The target is a tail assembly chaperone, or possibly one domain of it. Its binding site is a largely helical surface of hydrophobic side chains, bordered by charged residues, a short loop and the end of the chain.

Target sequence: MSDSDINEMVGSLFKELLDSVRVPEPLEVAPGLVVSNPTKKQANELMKATTEEDAQRIIFGDQFDRAMDLFDPQPIQVWNAFMEKYNEHFFRK

Starting design, an 84-residue minibinder: SEEEDEYLAAIVELAREMIEEVQGIPDSDEAIRALARRYVDRLRALRVNSFVLYMLLGIMANDYPEELQEKIRRLPDFLIEELQ

This is the structural model for those sequences.
Amino acid sequence: MSDSDINEMVGSLFKELLDSVRVPEPLEVAPGLVVSNPTKKQANELMKATTEEDAQRIIFGDQFDRAMDLFDPQPIQVWNAFMEKYNEHFFRK
Amino acid sequence: SEEEDEYLAAIVELAREMIEEVQGIPDSDEAIRALARRYVDRLRALRVNSFVLYMLLGIMANDYPEELQEKIRRLPDFLIEELQ
């Protein structure tokens, strides 16, 4: 959305929501590997993903290969701990 | 599409059903694990992924009193354990 489009929204409910909501900060998993709060589109795609890999691709986006390089050689418990941390960071009040 | 809408509705309905049941059981690992076991086959049939379990149940928990929120948020860990 351009600055011009945002100016057209001044006074609208959308602009009010945009200015007022607080989202969790991106989660730094490792240096240069950062996971952001899902957008509405990503959340919808995640809801429809029928495999763990498809979900992981949505979560990490273009960082997927790097994330898997990091986690794949580690014990599964490390991956499970990341999932728990992800949930705690983005979805707990 | 209609197929995607039906899929999403089924997942949400399953989550509501689990939350309704979790409110009526003891707050213990054994009771929550037993509940999780009852839902595993339905979750497998829907092919629900682990991030959706965390995301959906985590978001829905925000609508409940704080003491119930913890019980609801523990549910995904047990569901994932049973699904693995």

The binder's helix 3 lies against target Leu46, Met47, Met83 and Phe91, with helices 1 and 4 at the edges. Each mutant is made from, and compared with, the current lead, initially the starting design. All structures and effects on binding are computational predictions, not measurements.

Q: Binder Val52 rests on target Leu46 and Met47, and binder Met55 touches both, plus Ala43 and Phe91. Do V52Y and M55Q together disrupt association with the target?

A: Yes, predicted association is severely disrupted, and no reliable pose emerges. Polar glutamine may suit this greasy patch poorly, but this mutant alone cannot separate the two helix 3 mutations.

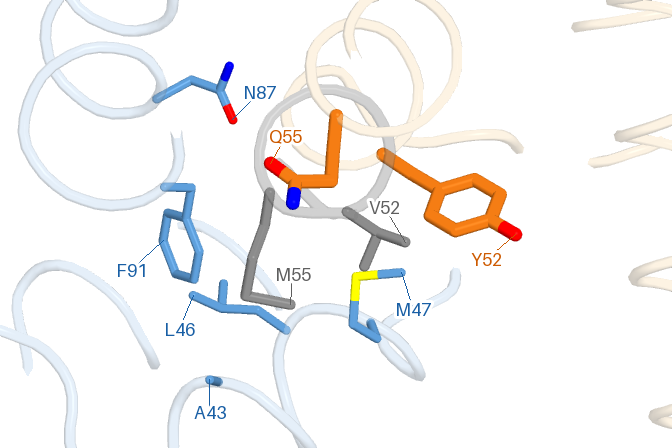
V52Y and M55Q near target Ala43, Leu46, Met47 and Phe91, with old side chains gray, new ones orange and target residues blue. Dashes in these pictures mark polar contacts in a single prediction; the discussion ignores those that don't recur across predictions.

Q: Binder Tyr54, on helix 3, lies against target Met83 and Asn87. Does Y54Q damage binding?

A: It does; modelled binding suffers badly, leaving the binder's placement uncertain. Glutamine can hydrogen-bond, but probably cannot replace the ring's broad packing surface.

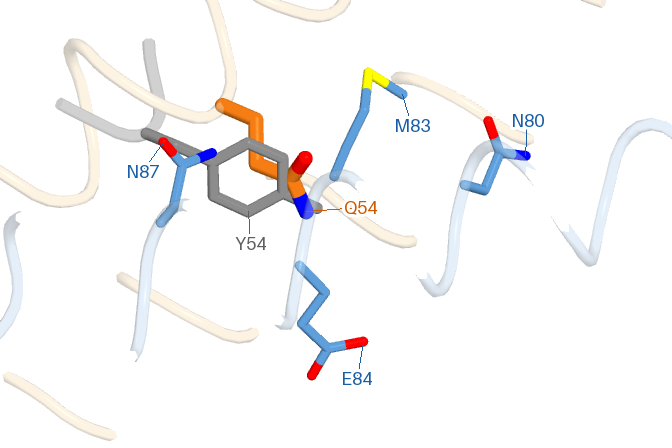
Y54Q beside target Asn80, Met83, Glu84 and Asn87.

Q: Binder Phe51 reaches from helix 3 into a pocket of target Leu46, Ile59, Trp79, Phe82, Met83 and Tyr86. Can the F51L mutant out-bind the current lead?

A: No, it is predicted to fall far short, with no convincing complex. Leucine is hydrophobic too, so the pocket seems to need the size and flat shape of a ring.

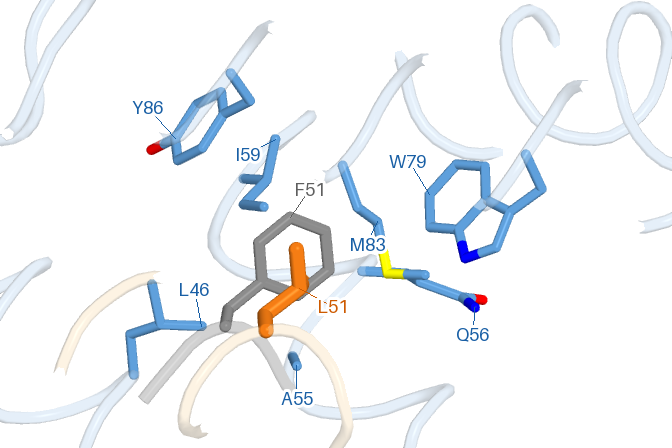
F51L among target Leu46, Ile59, Trp79, Met83 and Tyr86.

Q: On binder helix 3, Leu56 only grazes target Met47, and Gly58 hardly reaches target Phe91. Do L56T and G58D together hurt binding?

A: Yes, they hurt computed binding greatly, and the pose becomes unreliable. The faint original contacts do not explain this. Aspartate might force a charge into a tight space, or threonine might weaken the helix.

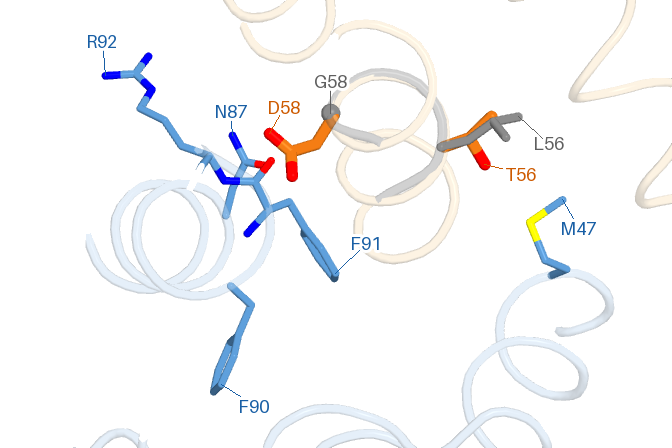
L56T and G58D laid onto the earlier design's pose, near target Met47, Phe90 and Phe91.

Q: Binder Asn49, in the loop before helix 3, hydrogen-bonds to the backbone of target Leu46 and Ala49 and touches Ala55. Is complex formation favored or disfavored by N49V?

A: Neither; predicted formation is about the same, and Asn49 stays. Valine settles against target Thr50, Thr51 and Glu52, and this packing, with small shifts elsewhere, may offset the lost hydrogen bonds.

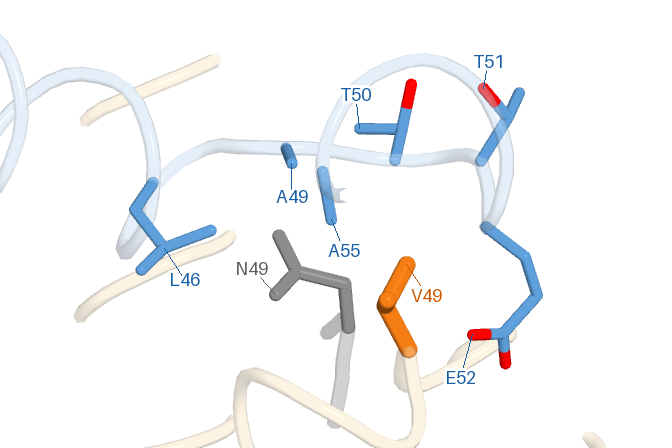
N49V with target Leu46, Ala49, Thr50, Thr51 and Glu52.

Q: Binder Phe51 contacts the target's aromatic Trp79, Phe82 and Tyr86. Gain, loss or no change from F51Y?

A: A predicted loss. Tyrosine keeps much of the packing but trades target Trp79 and Phe82 for Ala55 and Gln56. Its hydroxyl is probably awkward to bury and displaces the ring.

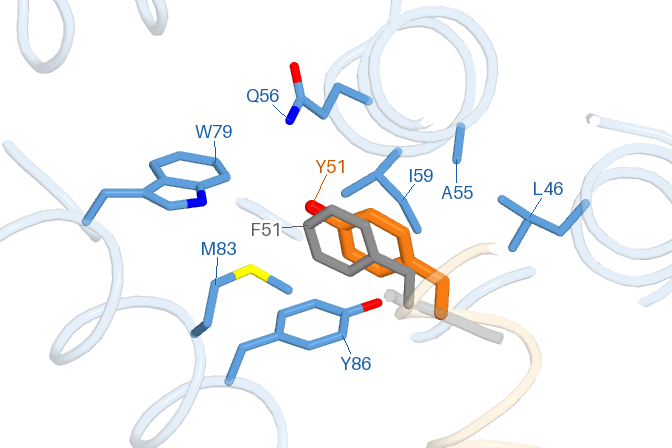
F51Y among target Ala55, Gln56, Ile59, Trp79 and Tyr86.

Q: The same binder ring also meets target Leu46, Ile59 and Met83. Does F51S disrupt association?

A: Yes, modelled association is heavily disrupted, and the binder finds no dependable position. Small, polar serine would likely leave the hydrophobic pocket empty.

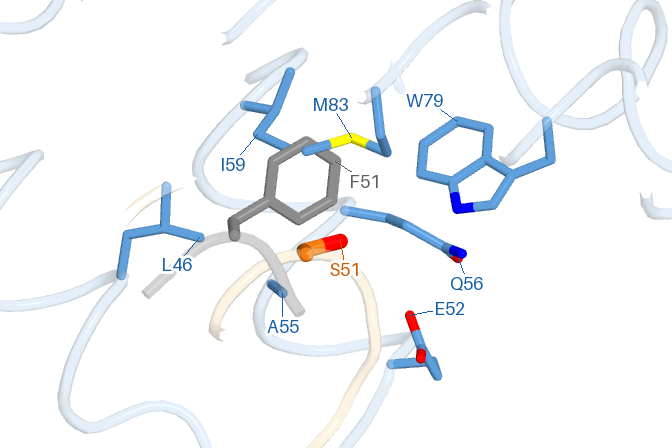
F51S surrounded by target Leu46, Ile59, Trp79 and Met83.

Q: Binder Val52 sits against target Leu46 and Met47. Does V52Y on its own damage binding?

A: It doesn't; predicted binding improves, and this mutant becomes the current lead. Tyrosine touches the same residues, perhaps covering them more fully. The earlier loss with both V52Y and M55Q now points to M55Q, at least alongside Tyr52.

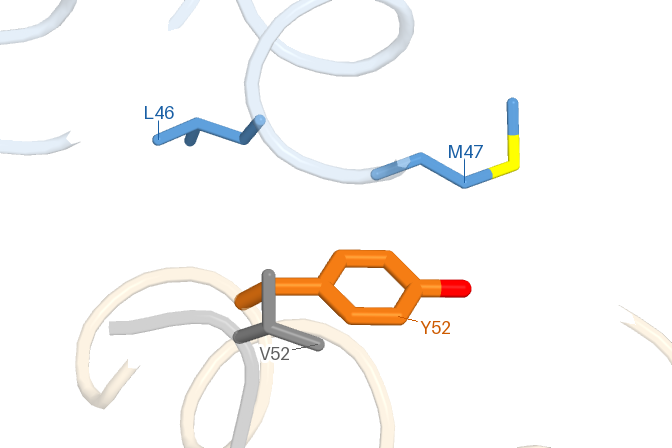
V52Y next to target Leu46 and Met47.

Q: In the current lead, binder Phe51 touches target Leu46, Ala55, Gln56, Ile59, Trp79, Met83 and Tyr86. Can the F51E mutant bind more tightly?

A: No, computed binding falls far short. Glutamate hydrogen-bonds to target Gln56 but loses Leu46, Trp79 and Tyr86, and sits near the negative Glu52. Lost packing and charge repulsion probably both contribute.

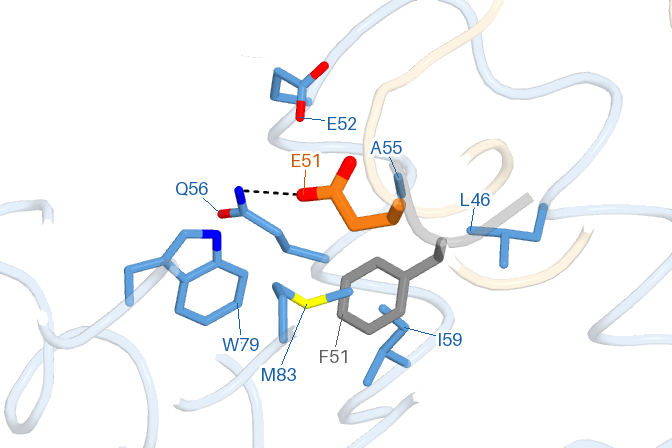
F51E with target Glu52, Ala55, Gln56, Ile59 and Met83.

Q: Binder Tyr7, on helix 1, only brushes target Met47, Ala49 and Thr50. Does Y7R hurt binding?

A: No, it is predicted to help greatly, and Arg7 joins Tyr52 in the current lead. Arginine hydrogen-bonds to the backbone of target Ala49, plausibly fastening helix 1 to that loop. Elsewhere, binder Tyr54 and Arg73 gain hydrogen bonds to target Met83 and Asn87, respectively.

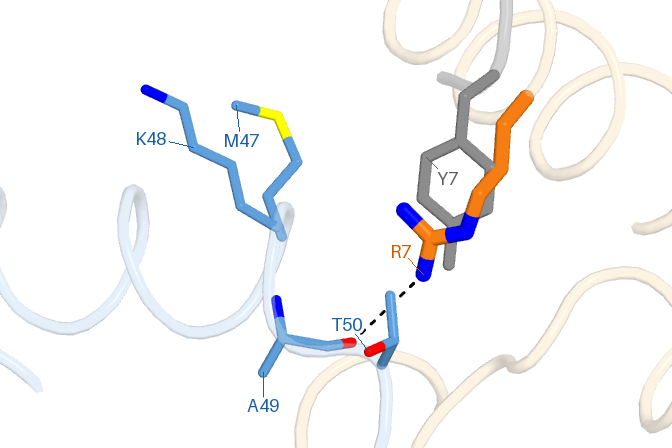
Y7R alongside target Met47, Lys48, Ala49 and Thr50.

Q: Binder Asn49 still bonds to the backbone of target Leu46 and Ala49. Is complex formation favored or disfavored by N49L?

A: Strongly disfavored in the prediction, with no trustworthy pose. Valine is tolerated here in the starting design, so lost hydrogen bonds are unlikely to be the whole reason. The longer leucine may fit poorly against the target loop.

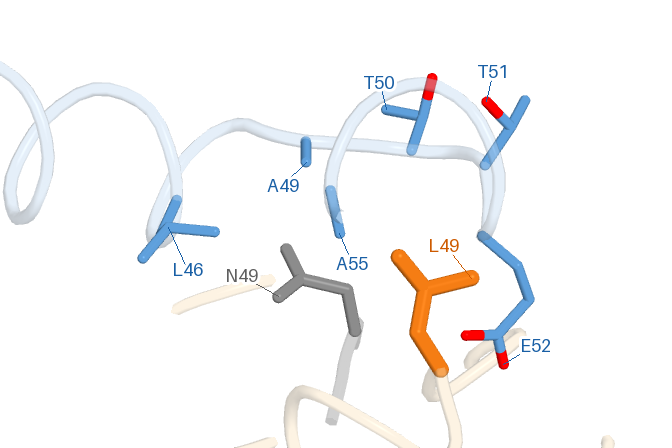
N49L near target Leu46, Ala49, Thr50 and Ala55.

Q: Binder Arg7 donates a hydrogen bond to the backbone of target Ala49. Gain, loss or no change from R7K?

A: A loss in modelled binding. Lysine instead lies against target Met47 and bonds to its backbone. Positive charge alone seems insufficient; arginine's reach and forked tip may be what suits this loop.

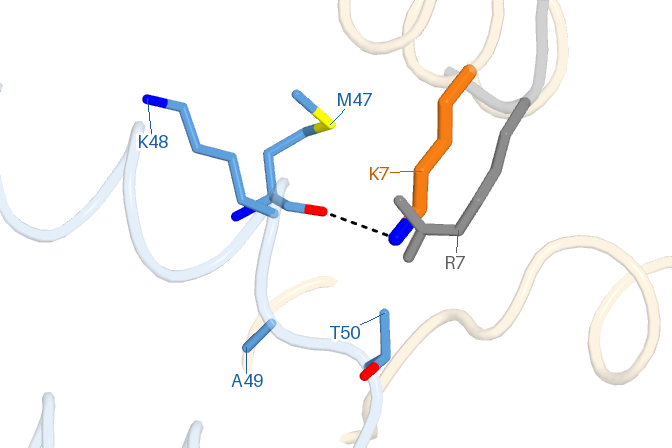
R7K beside target Met47, Lys48, Ala49 and Thr50.

Q: Binder Ser50, at the start of helix 3, hydrogen-bonds to target Glu52 through both backbone and side chain. Does S50R disrupt association?

A: Yes, predicted association weakens. Arginine keeps the backbone bond and touches target Met83, but loses the side-chain bond and forms no salt bridge. Serine's short hydroxyl appears better placed to hold the glutamate.

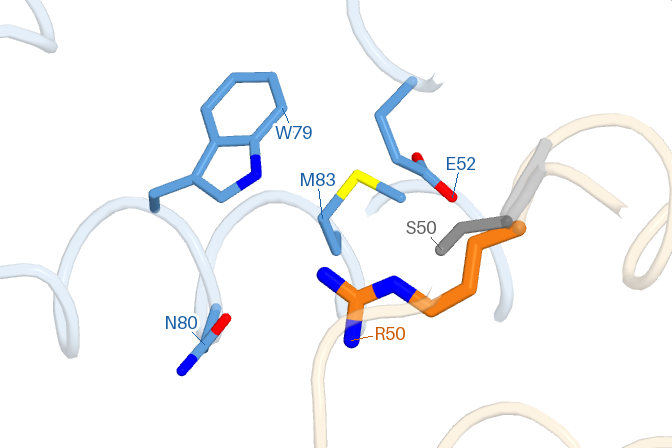
S50R with target Glu52, Trp79, Asn80 and Met83.

Q: Binder Arg7 bonds to target Ala49, while binder Arg47, in a loop, leans on target Thr50. Do R7E and R47A together damage binding?

A: They do; computed binding suffers. Binder Ala47 still touches target Thr50, but Glu7 makes no lasting contact. Glutamate cannot donate arginine's hydrogen bond, a plausible cause, although neither mutation is tested alone.

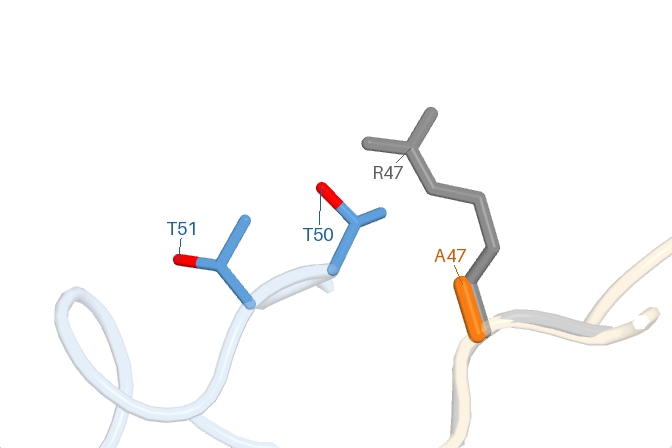
R47A next to target Thr50 and Thr51.

Q: Binder Leu8, on helix 1, touches target Met47. Binder Asp77, on helix 4, lies against target Glu84, hydrogen-bonds to Asn87 and forms a salt bridge with Arg92. Can a mutant with L8I and D77R out-bind the current lead?

A: Yes, it is predicted to, and both mutations are carried forward. Isoleucine keeps the Met47 contact, while arginine exchanges aspartate's interactions for a salt bridge with target Glu84. That charge pairing may explain the gain, but its share is not isolated.

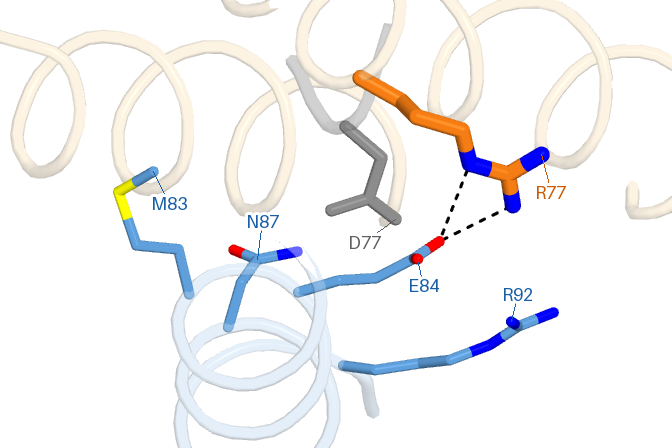
D77R near target Met83, Glu84, Asn87 and Arg92.

Q: Binder Ile8 rests on target Met47. Does I8V hurt binding?

A: No, predicted binding is essentially unchanged, and Ile8 stays. Valine reaches the same methionine, suggesting that the extra carbon matters little.

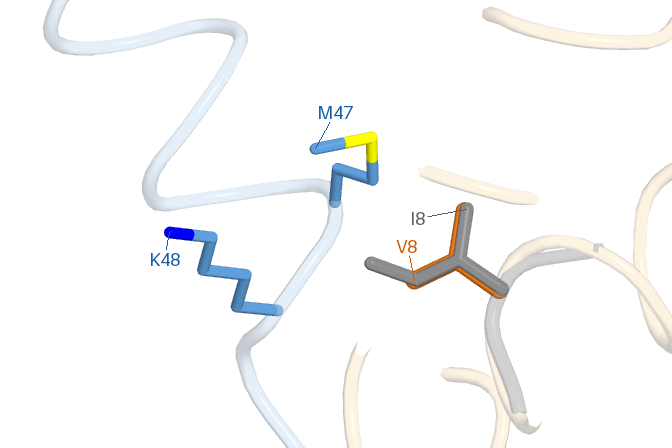
I8V beside target Met47 and Lys48.

The best design overall carries Y7R, L8I, V52Y and D77R. Its interface is confidently modelled, and it is predicted to bind far better than the start.

Final sequence: SEEEDERIAAIVELAREMIEEVQGIPDSDEAIRALARRYVDRLRALRVNSFYLYMLLGIMANDYPEELQEKIRRLPRFLIEELQ

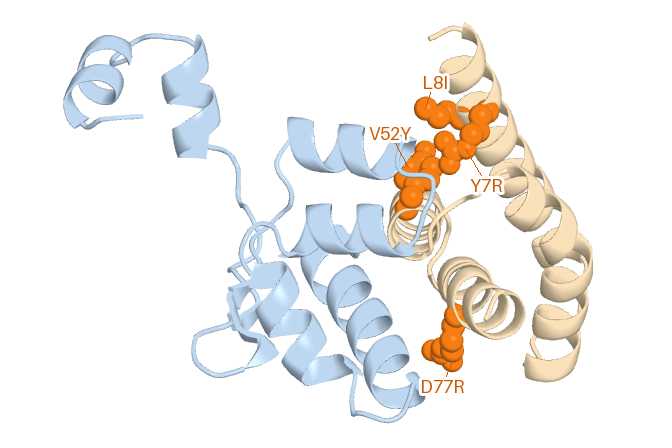
The whole final complex, with the target pale blue, the binder pale orange and side chains that differ from the start as orange spheres.

The predictions favor an interface carried by hydrophobic side chains on binder helix 3. Phe51 fills the target's pocket, Tyr52 covers target Leu46 and Met47, and Tyr54 lies over target Met83 and Asn87. Binder Met55, against target Leu46 and Phe91, also appears worth keeping.

Around this core, they favor well-placed polar groups on the binder: Arg7 and Asn49 bonding to the target backbone at Ala49, and Ser50 holding target Glu52. Arg77 opposite target Glu84 is supported only together with L8I. Binder position 8 accepts isoleucine or valine, and position 49 tolerates valine in the starting design.

On the binder, the predictions argue against smaller, hydroxyl-bearing or charged replacements for Phe51, glutamine at 54 and probably 55, leucine at 49, arginine at 50 and lysine in place of Arg7. They also disfavor the pairs L56T with G58D and R7E with R47A.